Engineer: How does a nanobody grip a helical surface that mixes charged side chains with leucines and adjoins a short loop? The target is a bacterial helix-turn-helix type 11 domain-containing protein.

Target sequence: MELESSEKSSEKIQSLMRRNPLATIQEMATDLGVSTRAIEKQIAKLKEAGQITRIGPDKGGHWKVMASPKKI

Starting nanobody: QVQLQESGGGLVQPGGSLRLSCAASGRSASIYRDGWFRQAPGKGREFVASIGSITGSTDYTDSVKGRFTISRDNAKNTMYLQMNNLKPEDTATYYCARSDTGGLPYDPSKYDHWGQGTQVTVSS

Backbone model:
Amino acid sequence: MELESSEKSSEKIQSLMRRNPLATIQEMATDLGVSTRAIEKQIAKLKEAGQITRIGPDKGGHWKVMASPKKI
Amino acid sequence: QVQLQESGGGLVQPGGSLRLSCAASGRSASIYRDGWFRQAPGKGREFVASIGSITGSTDYTDSVKGRFTISRDNAKNTMYLQMNNLKPEDTATYYCARSDTGGLPYDPSKYDHWGQGTQVTVSS
């Protein structure tokens, strides 16, 4: 309710990445029912917090969900 | 190609409840979004609710929030719409649909597969 939907969206993206490391931005947007821009903004936040990283190129790489933040 | 079949429609009094089912069969992408749309006579198709195949993320049109609940049983490849506190305004043909090519959930043009529809009538 308060910050719950933002945390739910962040956790859902990470859960999707764990299950489907090859998921594209478009596939994530489809599953979550939001725009690709909204997914990109959430990914930027997760990367900045050290919670996810991209392994390999934008096309053909995969997502890795980190066990702990790399930086604060 | 995926095939969708609705069931569970019927006649119900105002304030009553119905549960719609949408069974899917055939081949589909692994990541997709399922939705419910409805159409009253003389009107276009209206978005009702949608749910993501992996995360279970939901979205609802404002007029059904708090009364309708969309859910999925992935083992049965079946989506449900629990409709509580039904009102005469909910009377419509309800369609299930699946999008596996992307797009925003409220836009019917973004859904590639459709069921044949099931009638819900809410009348005194």
């Amino acid at each position: 309710m308060e910050l719950e939907s933002s945390e739910k969206s962040s956790e859902k993206i990470q859960s999707l990445m764990r299950r489907n490391p090859l998921a594209t931005i478009q596939e994530m947007a489809t599953d979550l029912g939001v725009s690709t821009r909204a997914i990109e903004k959430q990914i930027a936040k997760l990367k900045e917090a050290g919670q996810i990283t991209r392994i390999g190129p934008d096309k053909g790489g995969h997502w890795k969900v980190m066990a702990s933040p790399k930086k604060i | 190609q995926v095939q969708l079949q609705e069931s569970g429609g019927g006649l119900v009094q105002p304030g009553g409840s119905l549960r719609l089912s949408c069974a899917a069969s055939g081949r589909s992408a692994s990541i997709y979004r399922d939705g419910w749309f409805r159409q009253a006579p003389g009107k276009g198709r209206e978005f009702v609710a949608s749910i993501g195949s992996i995360t279970g993320s939901t979205d609802y049109t404002d007029s059904v929030k708090g009364r309708f609940t969309i859910s999925r049983d992935n083992a049965k490849n079946t989506m449900y719409l629990q409709m509580n506190n039904l009102k005469p305004e909910d009377t419509a043909t309800y369609y299930c649909a699946r999008s596996d090519t992307g797009g925003l959930p409220y836009d019917p043009s973004k859904y590639d597969h459709w069921g044949q529809g099931t009638q819900v009538t809410v009348s005194s």

Analyst: It has to combine nonpolar packing with hydrogen bonds. Every structure and outcome here is computed, with no experimental confirmation. Numbering is sequential along each chain, and the parent is the best design so far.

Engineer: Up, down or flat: how does Gly103 to Ile, in the binder's CDR3, affect binding?

Analyst: Flat, as predicted. Glycine grazes target Thr30, while isoleucine rests against target Ala29 and Thr36 for no evident gain. Glycine stays.

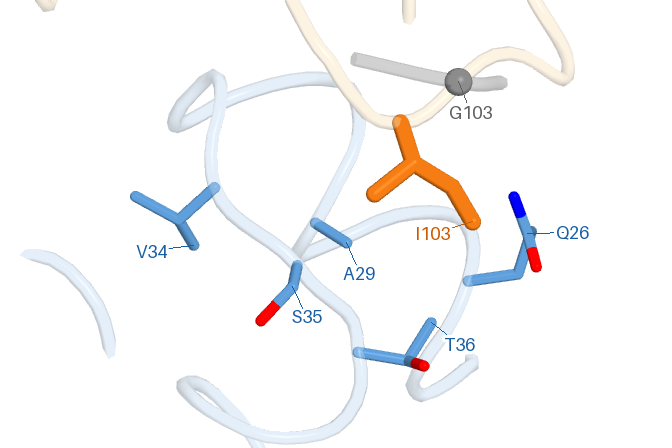
Gly103 to Ile, with the old residue gray, the new orange, and target residues including Ala29 and Thr36 blue. The close-ups each come from a single predicted structure, whose polar contacts are dashed; the description keeps to bonds found in a majority of the models.

Engineer: Does binding drop with Ile31 to Gly in CDR1?

Analyst: Yes, predicted binding drops sharply. Isoleucine lies against target Asn20 and Glu27, and without it the candidate has no reliable placement, suggesting an anchoring role.

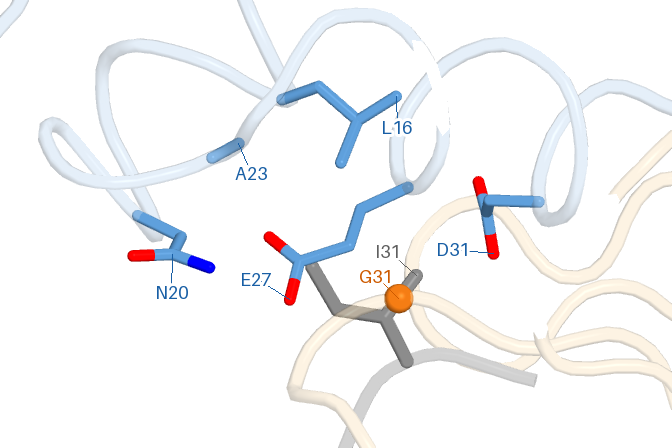
Ile31 to Gly, near target Asn20 and Glu27.

Engineer: Summarise the effect of Gly52 to Ala in CDR2.

Analyst: Greatly reduced predicted binding. Glycine just reaches target Asp31, and with alanine the complex becomes uncertain. There may be no room for a methyl group.

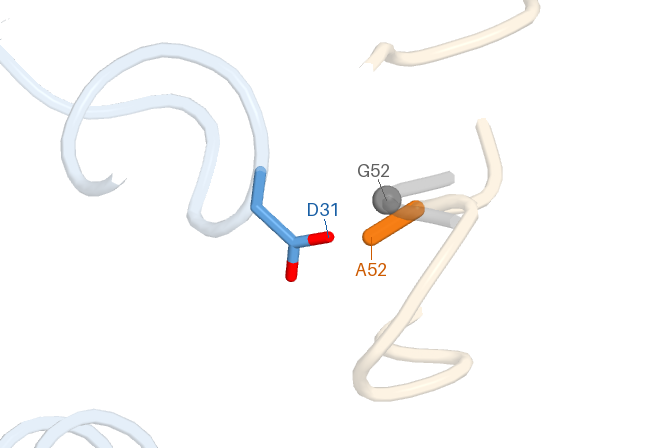
Gly52 to Ala, beside target Asp31.

Engineer: Up, down or flat for Pro105 to Asn in CDR3?

Analyst: Flat in the prediction. Asparagine keeps proline's contact with target Gly33 and adds hydrogen bonds to its backbone. Binder Ser57 gains a bond to target Lys12 but loses packing against Leu32. The new bonds may only repay the cost of displacing water. The parent stands.

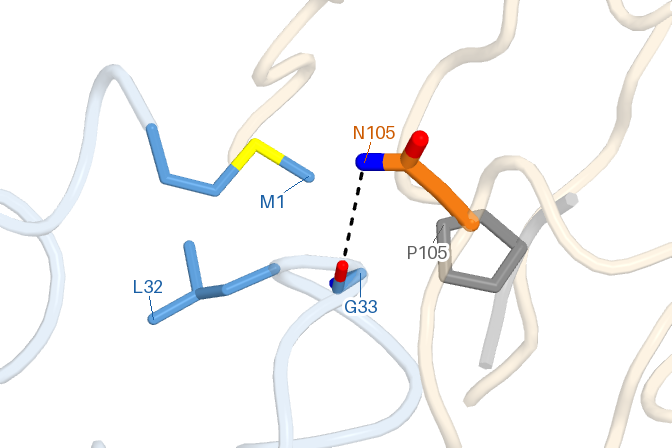
Pro105 to Asn, near target Leu32 and Gly33.

Engineer: Judge Thr55 to Ile and Ser57 to Thr in CDR2, with Asp107 to Ser in CDR3. Does binding drop?

Analyst: No, predicted binding climbs, and this becomes the parent. Ile55 gives up threonine's side-chain hydrogen bond to target Asp31, keeps the backbone one, and adds target Ser15 and Arg19 to its packing against Lys12, Leu16 and Leu32. Thr57 loses serine's bond to the Leu32 backbone, and position 107 makes no lasting contact. A nonpolar side chain plausibly suits those leucines, but no mutation can be credited alone.

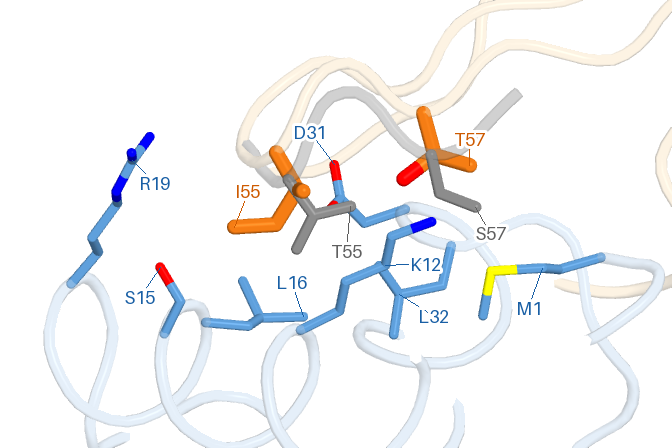
Thr55 to Ile and Ser57 to Thr, with target Lys12, Leu16, Asp31 and Leu32.

Engineer: What follows from Asp100 to Thr in CDR3?

Analyst: Enhanced predicted binding, so it is carried forward. Both residues only brush target Thr30, and binder Ile54 loses contact with target Leu16, so the contacts don't explain it. Removing a negative charge near an acidic helix might help.

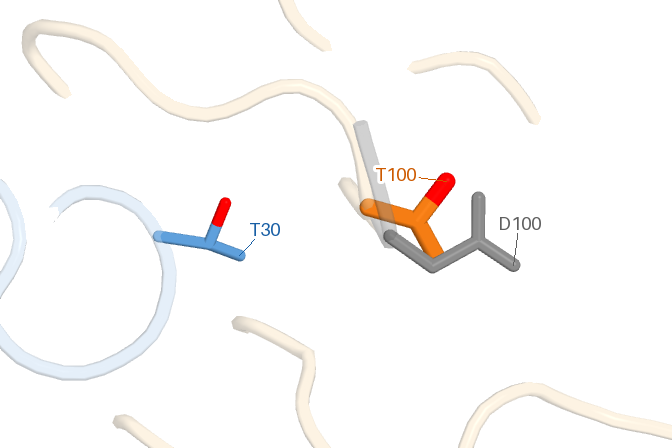
Asp100 to Thr, beside target Thr30.

Engineer: Up, down or flat for Ile54 to Thr and Ile55 to Val in CDR2, plus Leu104 to Ile in CDR3?

Analyst: Down, by prediction. Thr54 stops packing against target Asp31. Val55 loses target Ser15 and Arg19, though it touches Lys12. Ile104 loosens from target Val34, while binder Gly103 gains a backbone bond there. Thinner packing may be responsible, but the mutations aren't separated.

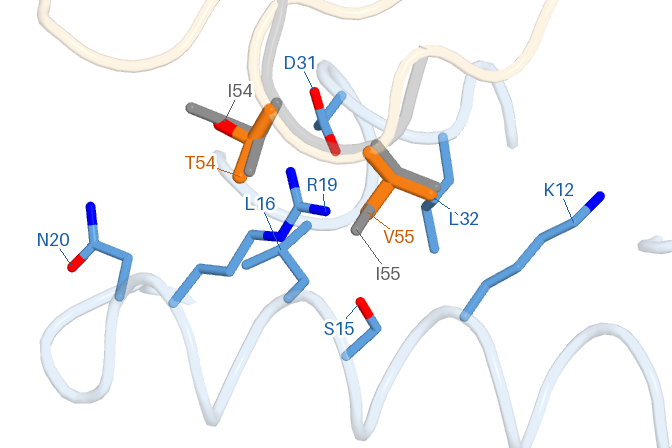
Ile54 to Thr and Ile55 to Val, with target Ser15, Arg19 and Asp31.

Engineer: Does binding drop with Pro108 to Ala in CDR3?

Analyst: No, it is predicted to hold steady. Neither residue engages the target consistently, and the parent keeps proline.

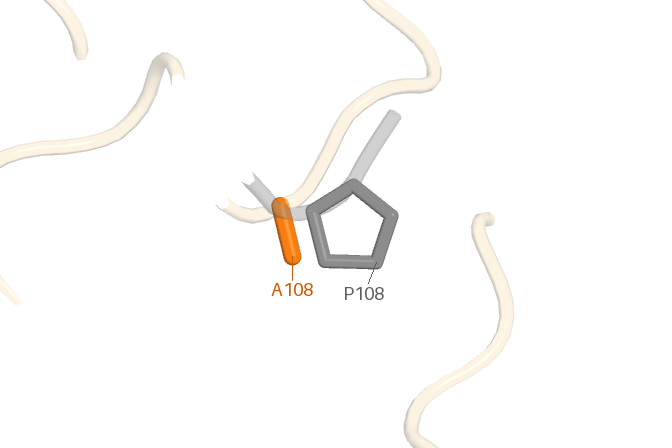
Pro108 to Ala, with no target residue close enough to draw.

Engineer: Summarise Gly102 to Arg in CDR3.

Analyst: Much weaker modelled binding. Glycine's backbone hydrogen-bonds to target Thr30, whereas the arginine candidate cannot be placed with confidence. A long side chain probably obstructs that close approach.

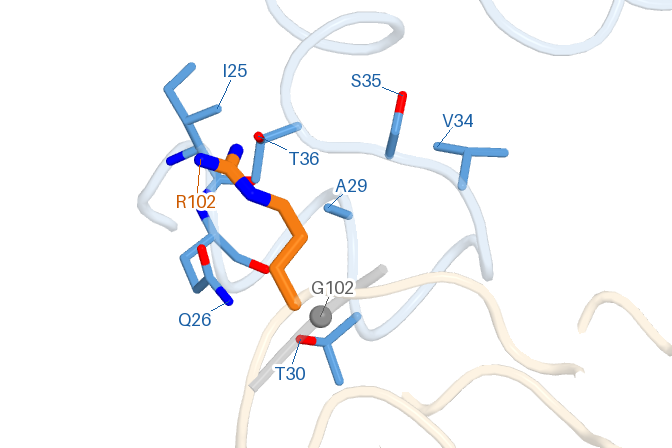
Gly102 to Arg, laid onto the parent's pose near target Gln26 and Thr30.

Engineer: Which way does binding go with Ile31 to Val, Ile54 to Leu and Gly102 to Ile, one in each CDR?

Analyst: Far down, in the prediction. In the parent, Ile31 meets target Asn20 and Glu27, Ile54 meets Arg19 and Asp31, and Gly102 bonds to Thr30. The candidate has no dependable pose. Losing Gly102 is a plausible cause, though not isolated here.

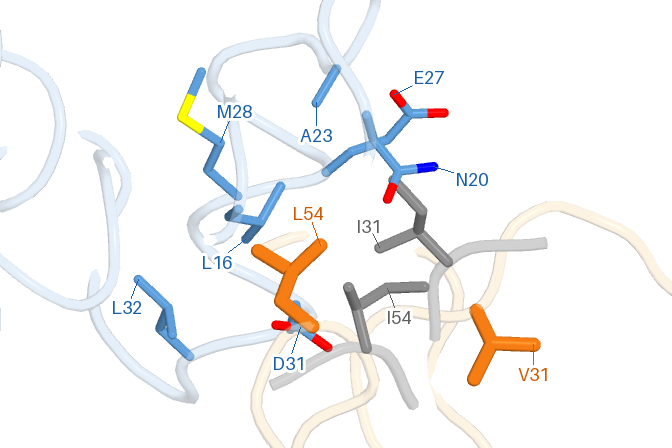
Ile31 to Val and Ile54 to Leu, laid onto the parent's pose near target Asn20, Glu27 and Asp31.

Engineer: Does it drop with Ile31 to Thr, Thr57 to Ser and Pro105 to Leu?

Analyst: Yes, predicted binding falls steeply. Thr31 trades target Asn20 for Thr30, Ser57 leans on target Lys12, and Leu105 keeps target Gly33. The pose shifts, and binder Arg33, Thr101 and Leu104 lose contacts with target Thr30, Gln26 and Val34, respectively. The disruption thus spreads beyond the mutated positions.

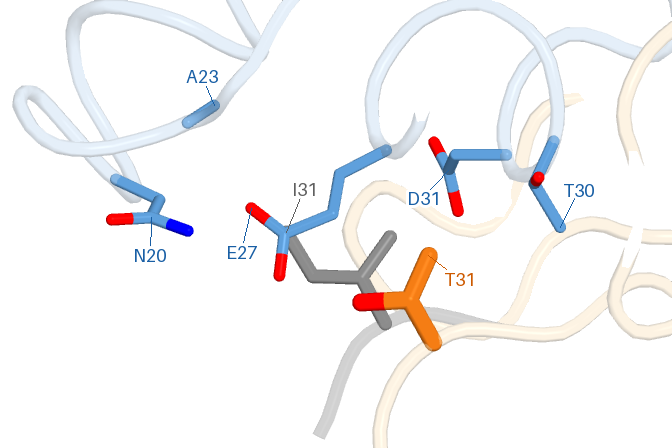
Ile31 to Thr, with target Asn20, Glu27 and Thr30.

Engineer: What is the consequence of Ser99 to Tyr in CDR3?

Analyst: Enhanced predicted binding, making this the parent. Serine hardly reaches target Thr30, while tyrosine packs against it. Binder Thr100 gains a backbone bond to Thr30, and Ile54 and Ile55 pick up target Leu16 and Asp31, respectively. Binder Thr101 releases target Gln26, and Pro105 releases Gly33. The broad ring may seat the loops better on the helix.

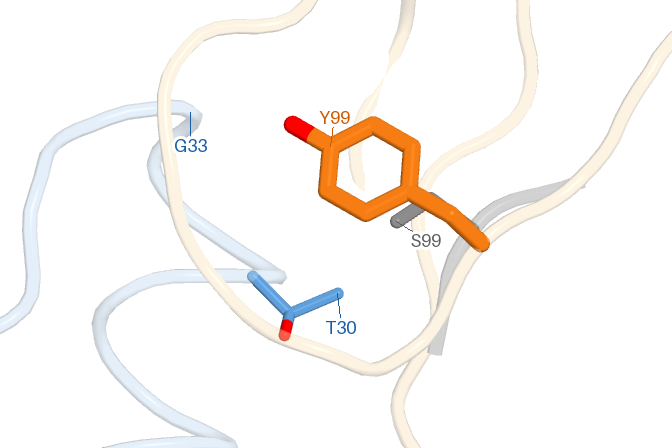
Ser99 to Tyr, with target Thr30 and Gly33.

Engineer: Up, down or flat for Gly103 to Ser?

Analyst: Flat, as modelled. Glycine's backbone bond to target Val34 gives way to glancing contacts with Ala29 and Val34. Binder Ile55 loses packing against target Asp31, but Thr100 bonds to target Gln26 and Pro105 regains Gly33, perhaps compensating. Glycine stays.

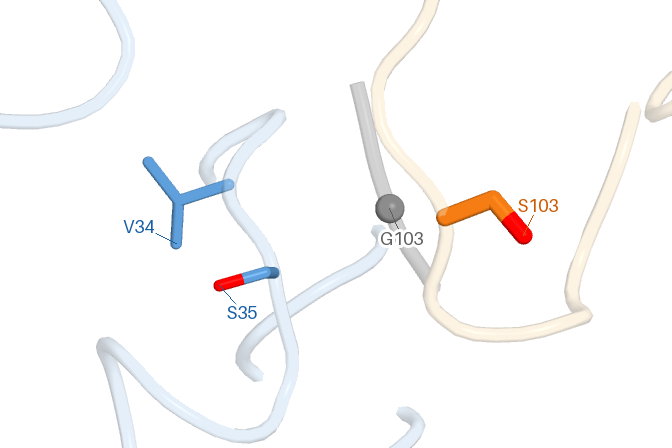
Gly103 to Ser, near target Val34 and Ser35.

Engineer: Judge Ile31 to Leu: does binding drop?

Analyst: Yes, a large drop is predicted. Leucine keeps target Glu27 and Asp31 but misses Asn20, and a new bond from binder Ser53 to Asp31 doesn't rescue it. Since these side chains are isomers, shape seems to matter beyond hydrophobicity.

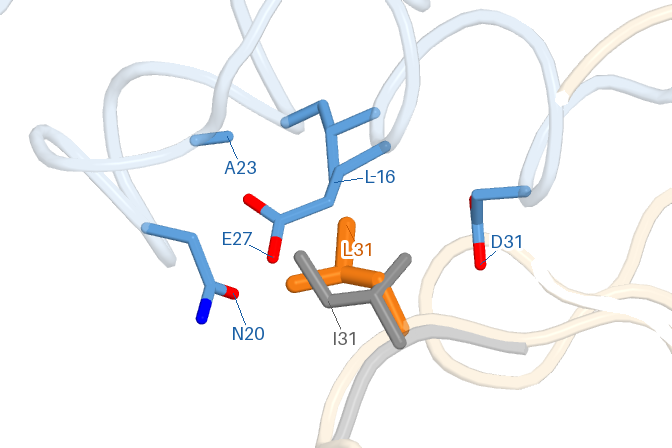
Ile31 to Leu, with target Asn20, Glu27 and Asp31.

Engineer: Summarise Gly102 to Ser.

Analyst: Greatly reduced computed binding. Serine touches target Gln26 but forfeits the backbone bond to Thr30. Binder Thr101 bonds there instead, yet Gly103 loses target Val34 and Ile55 loses packing against Asp31. Even a small side chain appears to disturb this loop.

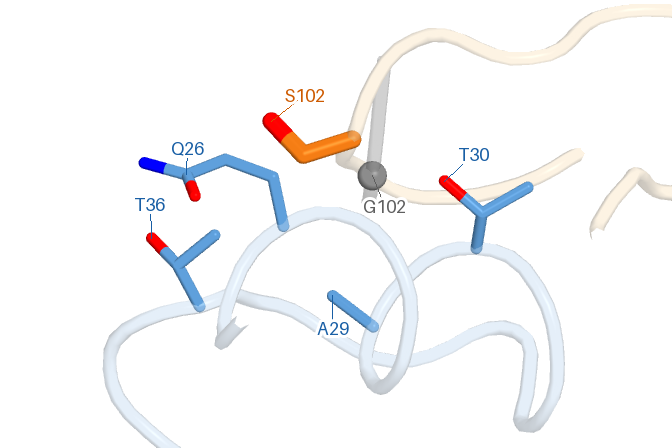
Gly102 to Ser, near target Gln26 and Thr30.

Engineer: Up, down or flat for Ile31 to Val alone?

Analyst: Down in the prediction, though less than with leucine. Valine also keeps target Glu27 and Asp31 and loses Asn20. It branches like isoleucine, which may preserve part of the fit, but is one carbon short.

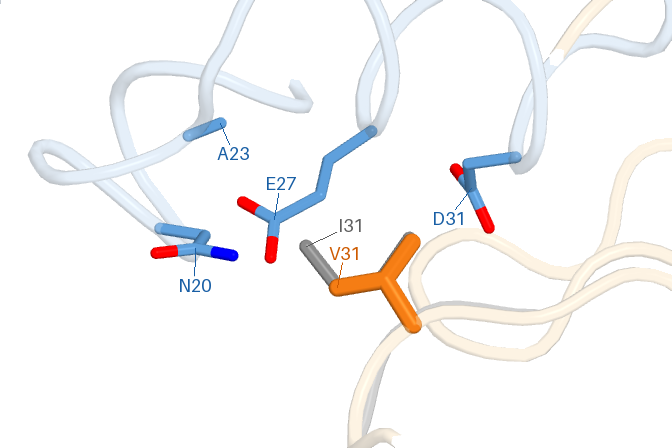
Ile31 to Val, with target Asn20, Glu27 and Asp31.

Engineer: Does binding drop with Tyr32 to Ser in CDR1, Ile54 to Glu in CDR2 and Tyr106 to Leu in CDR3?

Analyst: Yes, predicted binding drops heavily. Position 32 still skims target Thr30 and Asp31. Glu54 loses packing against target Leu16 and Arg19, despite a backbone bond to Arg19, and Leu106 lets go of target Met1. Binder Ile31 also loses Asn20. A carboxylate beside Asp31 could be repelled, though its share is unknown.

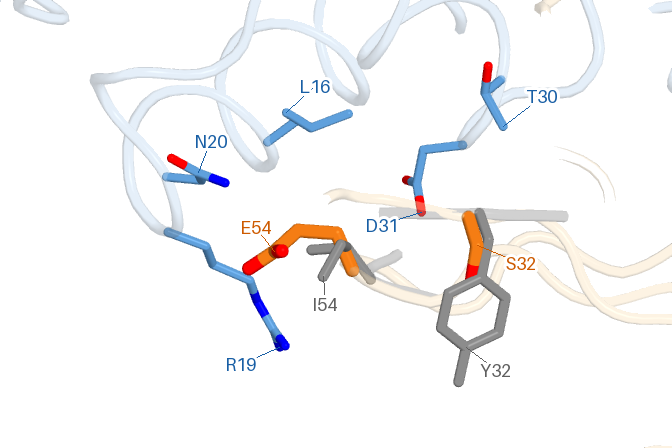
Ile54 to Glu and Tyr32 to Ser, with target Leu16, Arg19 and Asp31.

Engineer: Summarise Ile31 to Lys and Arg33 to Gln in CDR1, with Gly103 to Tyr.

Analyst: Far weaker predicted binding. The mutations replace Ile31's fit against target Asn20, Glu27 and Asp31, and an arginine that touches target Thr30 and Gly33 and bonds to Asp31's backbone. They also add bulk where Gly103 bonds to target Val34. No trustworthy pose emerges to show which matters most.

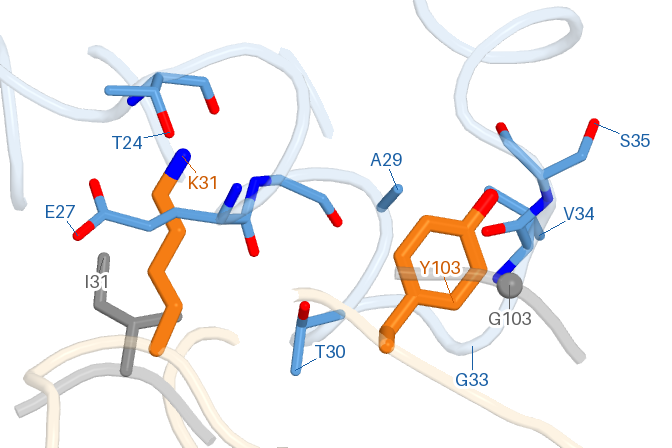
Ile31 to Lys and Gly103 to Tyr, laid onto the parent's pose near target Glu27, Thr30 and Val34.

Engineer: Which design comes out best?

Analyst: The one carrying Thr55 to Ile, Ser57 to Thr, Ser99 to Tyr, Asp100 to Thr and Asp107 to Ser. It is predicted to bind far better than the start, with a confidently modelled interface.

Final sequence: QVQLQESGGGLVQPGGSLRLSCAASGRSASIYRDGWFRQAPGKGREFVASIGSIIGTTDYTDSVKGRFTISRDNAKNTMYLQMNNLKPEDTATYYCARYTTGGLPYSPSKYDHWGQGTQVTVSS

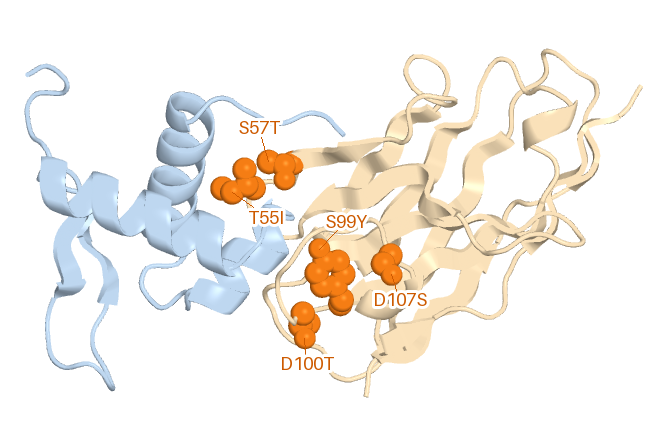
The final complex, with the target pale blue, the binder pale orange and side chains that differ from the start as orange spheres.

Engineer: What does this target want from a binder?

Analyst: The predictions favor closely fitted packing and backbone hydrogen bonds around target Thr30 and Asp31. In CDR1, they favor isoleucine at 31, reaching target Asn20, while the retained Arg33 bonds to Asp31's backbone. In CDR2, they favor nonpolar Ile54 and Ile55 over target Leu16 and its neighbours, although that evidence comes from combined mutations. In CDR3, they favor tyrosine at 99, neutral threonine at 100 and glycine at 102, all meeting Thr30.

Binder positions 103, 105 and 108 tolerate the single mutations tried, without gain. The predictions argue against adding side chains at Gly52 or Gly102, against replacing Ile31 even with its close relatives, and, more tentatively, against polar or acidic residues at 54.